The starting design is a 71-residue minibinder that lays its second strand along an exposed strand of the target and rests its helix against the end of a target helix. The target is a ubiquitin-like domain-containing protein from Flavobacteriaceae.

Target sequence: MADVTVNFKHPTDGRVISVTLDDSMTGQEVIGELIANEFVPASSEGYNIAIKGGRQLTNGKTLLENEVKDNDTIRVIPATDAGNITF

Starting design: NENRPEVYLVEVLINRRDGRRVEFQMIVPMSARDFRRYLRRLIRRARRHYRGDRVRIRIRNGGEELVIDLN

The structures and the changes in binding described here are all computed, and none has been confirmed by measurement.

Binder E23 and Q25 make backbone hydrogen bonds to target T20 and S18, joining the two sheets. Between them, binder F24 sits among target I17, V19, E33, L34 and N37, flanked by binder V22 and M26. The binder's R16 and R20 form salt bridges with target E33 and E29. Its helix faces target I35 to E38, and just past that helix, binder Y50 hydrogen-bonds to target E33 and N37.

Under the first mutant, L42F/Y50N, interaction with the target is predicted to be strongly disfavoured. Binder L42 lies against target N37 and E38, while Y50 adds contact with target A36 to its hydrogen bonds. With both replaced, the binder finds no reliable placement. Phenylalanine may be too bulky or asparagine too short, but the pair does not tell us which.

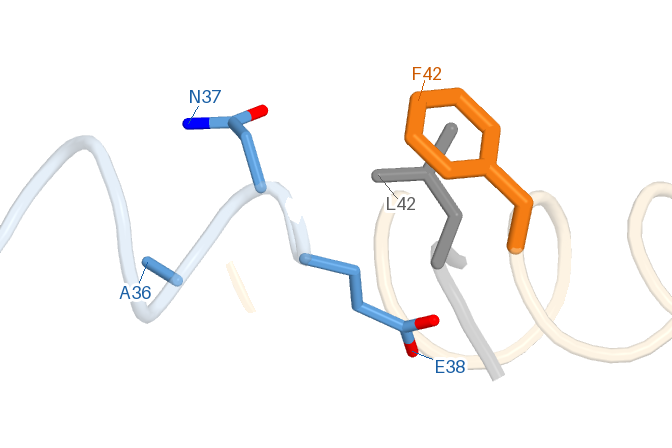
L42F beside target A36, N37 and E38, with the old side chain gray, the new one orange and the target's residues blue. These views use one predicted model apiece and draw its polar contacts as dashes; only those that persist from model to model count as bonds in the text.

Introduced into the starting design, Q25R improves predicted binding. Glutamine at this second-strand position holds target S18 through the backbone alone. Arginine keeps that bond, lies against S18 and adds hydrogen bonds to target S18 and T20. Its length and several donors seem well suited to a row of small hydroxyl side chains. This becomes the best design so far.

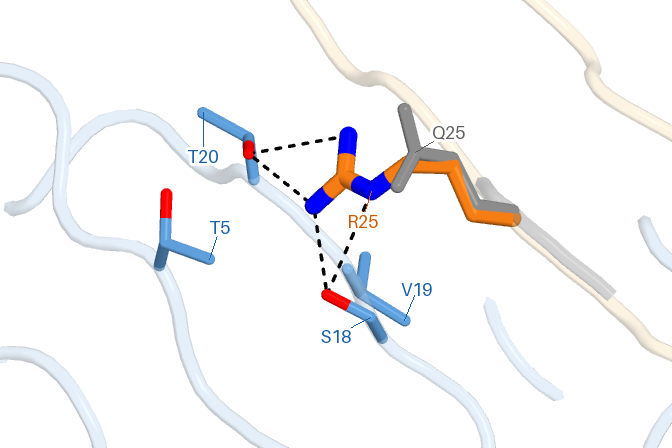
Q25R with target T5, S18, V19 and T20.

A46L is expected to leave that design less able to bind. The alanine, in the binder's helix, has no persistent contact with the target, whereas leucine reaches target N37. The added contact does not pay, perhaps because it crowds a polar residue that binder F24, L42 and Y50 already surround. Alanine stays.

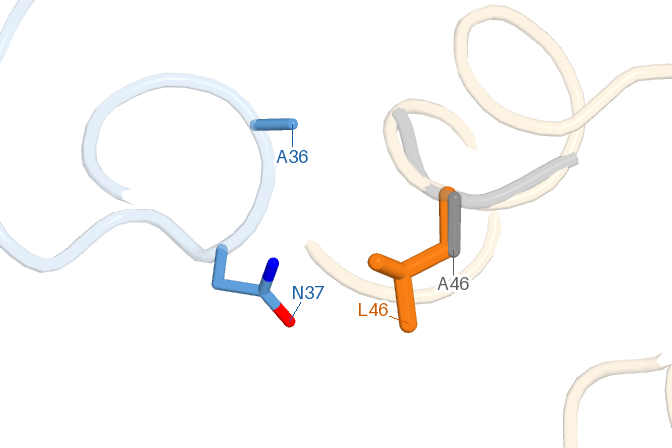
A46L near target A36 and N37.

The E23I/I27A mutant shows much poorer computed binding. Isoleucine 23 keeps the backbone bond to target T20 and adds side-chain contact with it, while alanine 27 gives up a marginal touch on target R15. Elsewhere, binder R25 loses its extra hydrogen bond and packing with target S18, and binder L42 loses target E38. A disturbed strand pairing could be responsible, though I cannot assign it to either change.

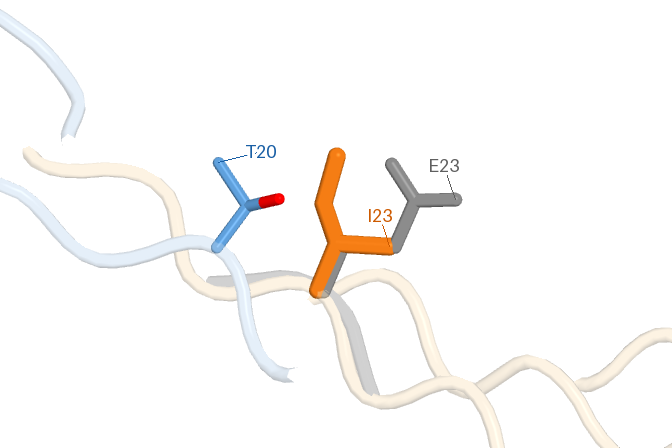
E23I opposite target T20.

One would expect M26E to bind far more weakly than the best design so far. Both side chains lie against target I17, but glutamate puts a charge on a hydrophobic surface, which is the likely cost. Binder F24 also loses target L34, and the helix contacts shift: binder R45 and R48 gain polar links to target N37 and E38, while binder L42 and R41 lose their hold on those same residues.

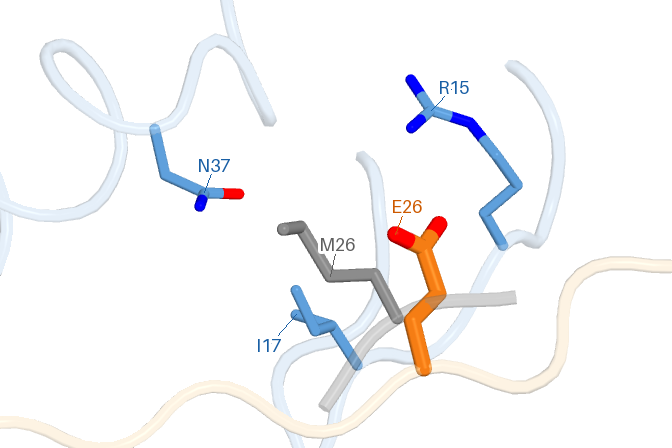
M26E among target R15, I17 and N37.

With F24Y/M26I, the predicted interaction is heavily disfavoured. Phenylalanine 24 fills the hollow between the target's strand and helix, and methionine 26 covers target I17 beside it. The mutant has no dependable bound structure. An added hydroxyl and a stiffer, branched neighbour could each upset that fit, and this mutant alone cannot separate them.

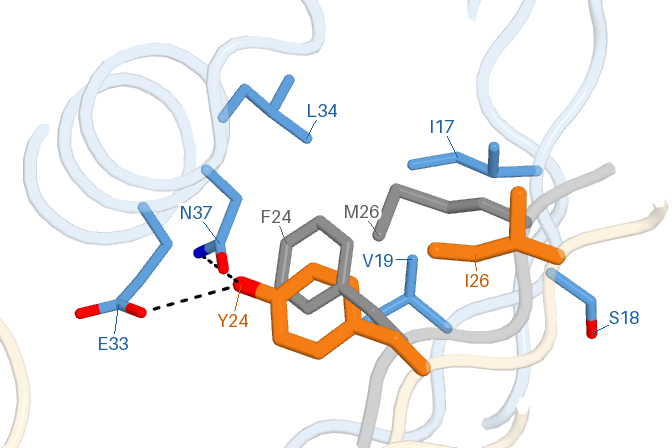
F24Y/M26I with target I17, S18, V19, E33, L34 and N37.

Introducing H49Y strengthens binding in the prediction. In the best design so far, this histidine at the end of the binder's helix touches target A36 and hydrogen-bonds to target E33. Tyrosine gives up that bond but spreads over target G32 as well as A36. Such small residues leave a flat patch on a helix, which probably suits the broader ring. H49Y is carried forward alongside Q25R.

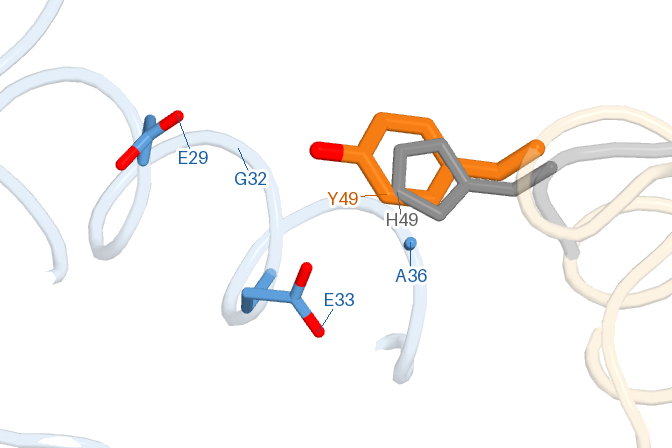
H49Y facing target E29, G32, E33 and A36.

V22L is thought to leave the binder much less able to bind. Valine, on the second strand, contacts target L21 and M25. Leucine keeps both and reaches target E33, while binder Y49 slips off target G32. The contacts hardly explain so large a loss. The space may be too tight for leucine, or the strand may need valine's preference for an extended backbone.

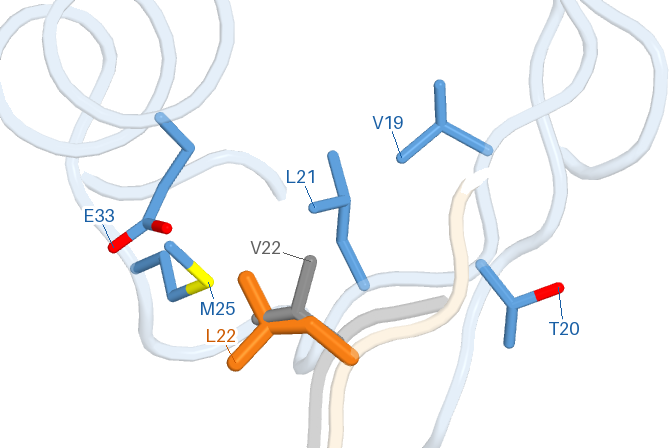
V22L with target V19, T20, L21, M25 and E33.

The Y49G mutant shows a large drop in modelled binding. The ring that covers target G32 and A36 is gone, and glycine makes no lasting contact in its place. Glycine may also loosen the binder's helix. The order of tyrosine, then histidine, then glycine suggests that covering this patch matters.

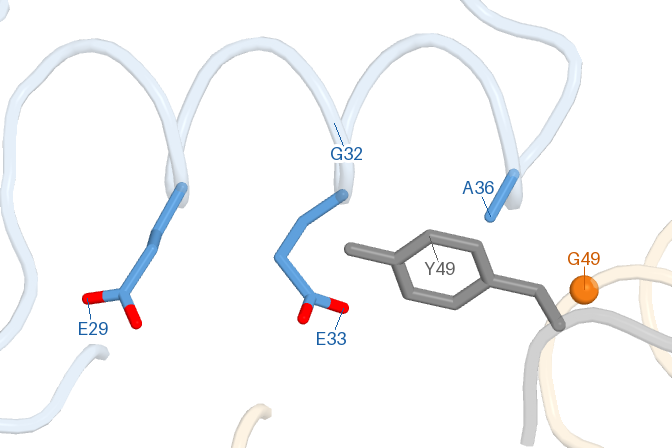
Y49G opposite target E29, G32, E33 and A36.

One would expect E23P to bind the target far less tightly than the best design so far. The glutamate's contribution is a backbone hydrogen bond to target T20, and with proline the complex can no longer be placed with any certainty. Proline has no amide hydrogen to donate and bends a strand, so it probably breaks the pairing of the sheets.

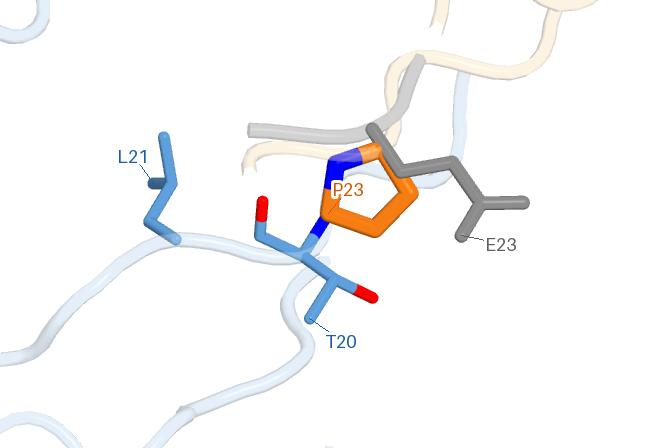
E23P near target T20 and L21, with the mutant laid onto the earlier design's pose.

Under F24Y alone, binding is predicted to be sharply disfavoured. The phenylalanine's fit against target I17, V19, E33, L34 and N37 gives way to no convincing arrangement at all. Presumably the hollow has neither room nor a partner for the hydroxyl. This change could by itself account for the F24Y/M26I result, so the effect of M26I remains unknown.

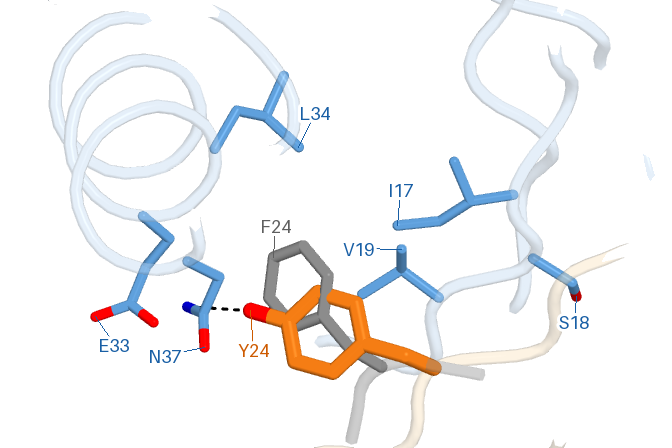
F24Y amid target I17, S18, V19, E33, L34 and N37.

When introduced together, R41M/R45S improve computed binding. Both arginines, on the binder's helix, form salt bridges with target E38, and R45 also touches target A36. Methionine 41 only grazes E38, while serine 45 lies against it and hydrogen-bonds to the backbone of A36. Binder Y49 moves from target G32 to I35, and binder L42 loses E38. Exposed salt bridges are often worth little, and the helix may seat better without these long side chains, though neither change is tested alone. Both join the best design so far.

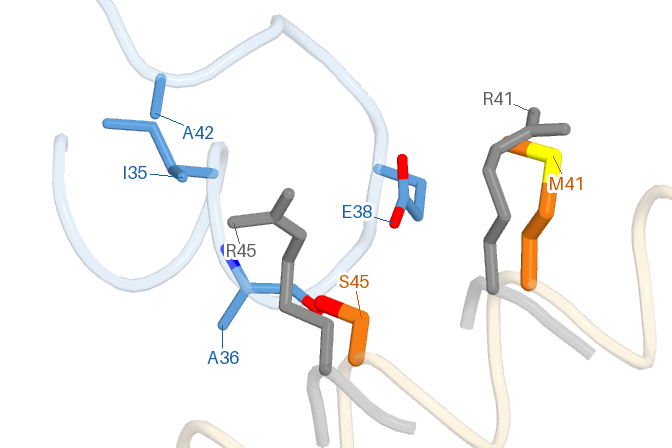
R41M/R45S with target I35, A36, E38 and A42.

E23H is expected to leave the binder about as able to bind as before. Histidine keeps the backbone bond to target T20, and the only loss is the packing of binder R25 against target S18. Set beside proline, this suggests that the backbone matters more here than the glutamate's charge. With nothing gained, E23 stays.

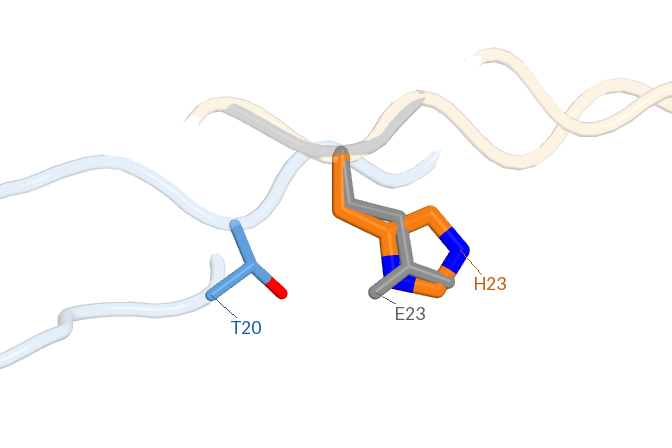
E23H opposite target T20.

The R20F mutant shows far poorer predicted binding. Arginine, early in the second strand, runs along target D22 and M25 and pairs with target E29. With phenylalanine, no trustworthy binding mode emerges. A rigid, uncharged ring is plausibly a poor match for this acidic corner.

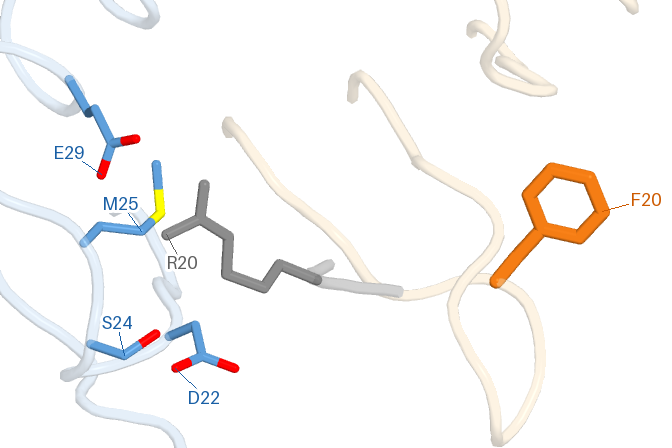
R20F by target D22, S24, M25 and E29, with the mutant laid onto the earlier design's pose.

One would expect I14E to bind much more weakly than the best design so far. Isoleucine, on the binder's first strand, only brushes target N37, but glutamate brings a negative charge close to target E33. Repulsion is the likely explanation, perhaps with some damage to the binder's own packing. New hydrogen bonds from binder R20 to target S24 do not make up for it.

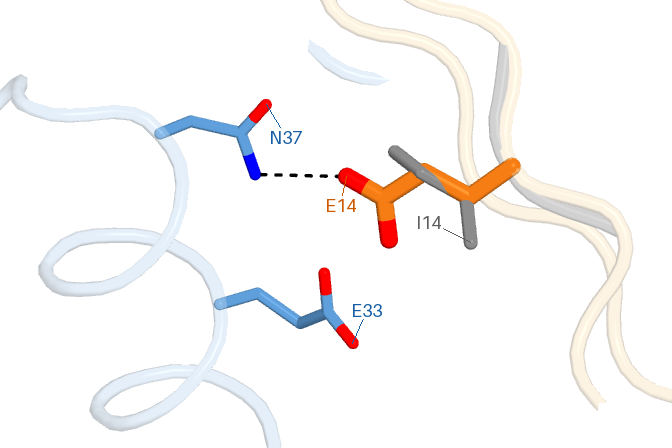
I14E near target E33 and N37.

Under R16L/L42Y, the modelled interaction is disfavoured. Leucine 16, on the first strand, keeps only a faint contact with target E33 where arginine makes a salt bridge. Tyrosine 42 stays against target N37 and adds a hydrogen bond to it, and binder R20 gains one to the target S24 backbone. However, binder S45 loses target A36 and E38, and binder Y49 loses target I35. Either the missing charge or a helix nudged aside by the larger ring could be the cause.

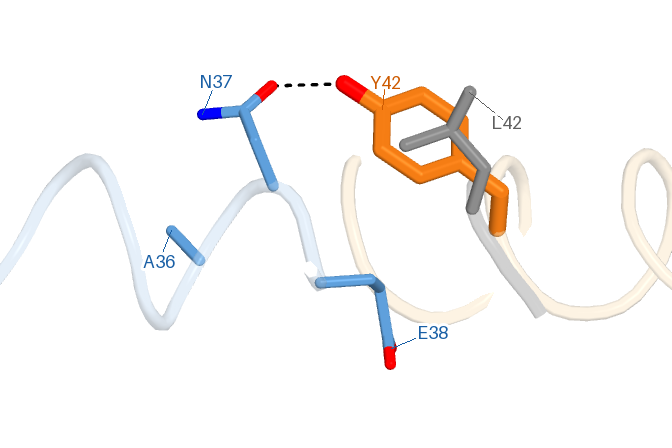
L42Y beside target A36, N37 and E38.

Introduced into the best design so far, Y50V impairs predicted binding. From its loop, the tyrosine hydrogen-bonds to target E33 and N37 and lies against E33 and A36, whereas valine keeps none of this. Binder Y49 leaves target I35 to bond with E33, and binder S45 gains a bond to target E38, which may soften the loss. The position seems to need both reach and a polar tip, consistent with the L42F/Y50N result.

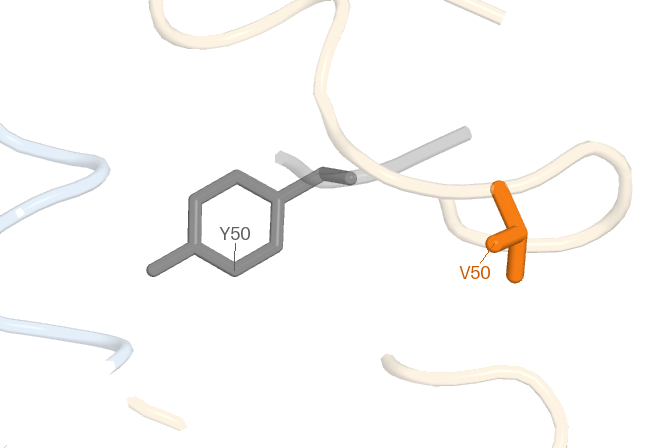
Y50V, with the old binder laid onto the new pose and no target residue close enough to be drawn.

R20K is thought to leave binding essentially unchanged. Lysine keeps the contact with target D22 but loses target M25 and the salt bridge to E29. Binder R16 picks up E29 instead, although binder D18 also comes close to that like charge. Compared with phenylalanine, this points to a need for a flexible, positive side chain more than for one particular salt bridge. Arginine is retained.

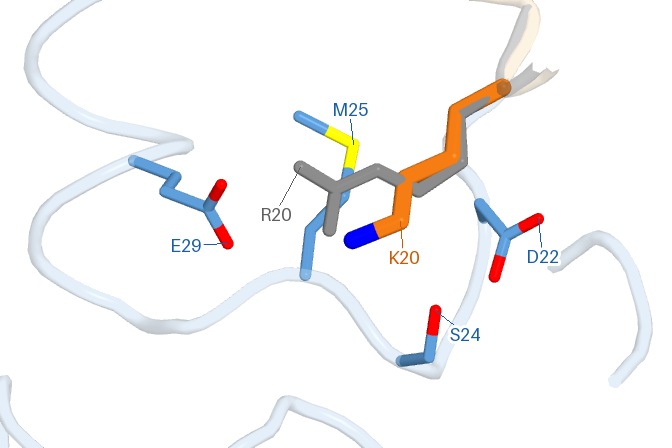
R20K with target D22, S24, M25 and E29.

The F24M mutant shows weaker computed binding. Methionine still touches target V19, E33, L34 and N37, but loses the phenylalanine's contact with target I17. A flexible nonpolar chain appears to be tolerated better than tyrosine's hydroxyl, without filling the hollow as the plain ring does.

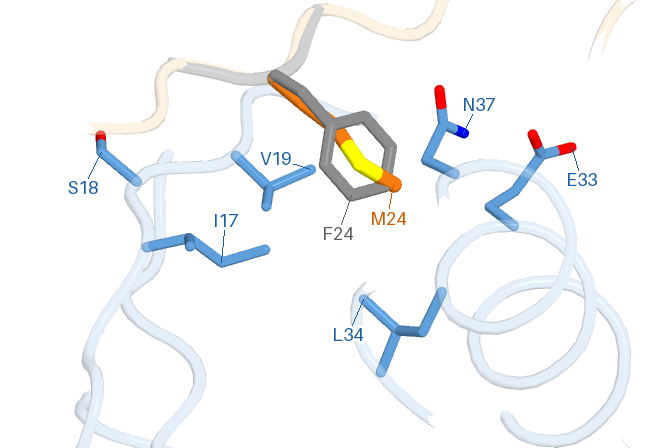
F24M among target I17, S18, V19, E33, L34 and N37.

The best design overall is therefore Q25R/R41M/R45S/H49Y. It is predicted to bind far better than the starting design, and its interface is modelled with confidence.

Final design: NENRPEVYLVEVLINRRDGRRVEFRMIVPMSARDFRRYLRMLIRSARRYYRGDRVRIRIRNGGEELVIDLN

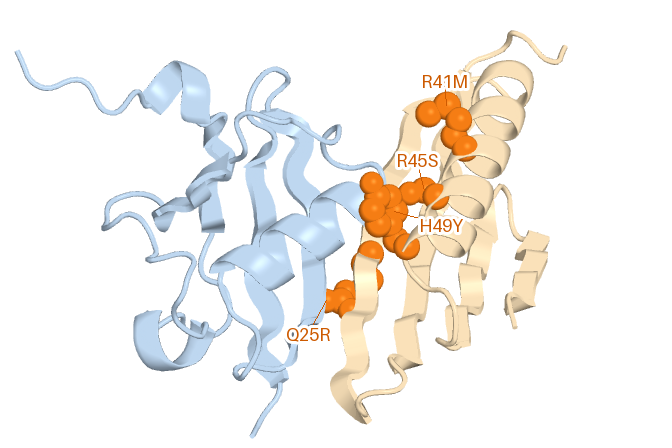
The whole final complex, with the target pale blue, the binder pale orange and the side chains that differ from the start as orange spheres.

Against this target, the predictions favour a binder that pairs an unbroken strand with target S18 and T20, through the backbone of binder positions 25 and 23. Position 23 accepts glutamate or histidine, and arginine at 25 adds bonds to both target residues. The nonpolar face of that strand looks exacting: valine at 22 against target L21 and M25, phenylalanine at 24 in the central hollow, and methionine at 26 over target I17. The acidic patch of target D22, E29 and E33 is best met with arginine or lysine at binder position 20, and probably arginine at 16.

Along the target's helix, the predictions favour tyrosine at binder position 49 to cover I35 and A36, and tyrosine at 50 to bond with E33 and N37. Nearby, the binder does best with leucine at 42, a small alanine at 46, and methionine 41 with serine 45, so salt bridges to target E38 appear dispensable. The things to avoid are proline in the pairing strand, a hydroxyl on the ring at 24, extra bulk at 22 or 46, an aromatic ring at 20, negative charge at 14 or 26, and short side chains in place of either tyrosine.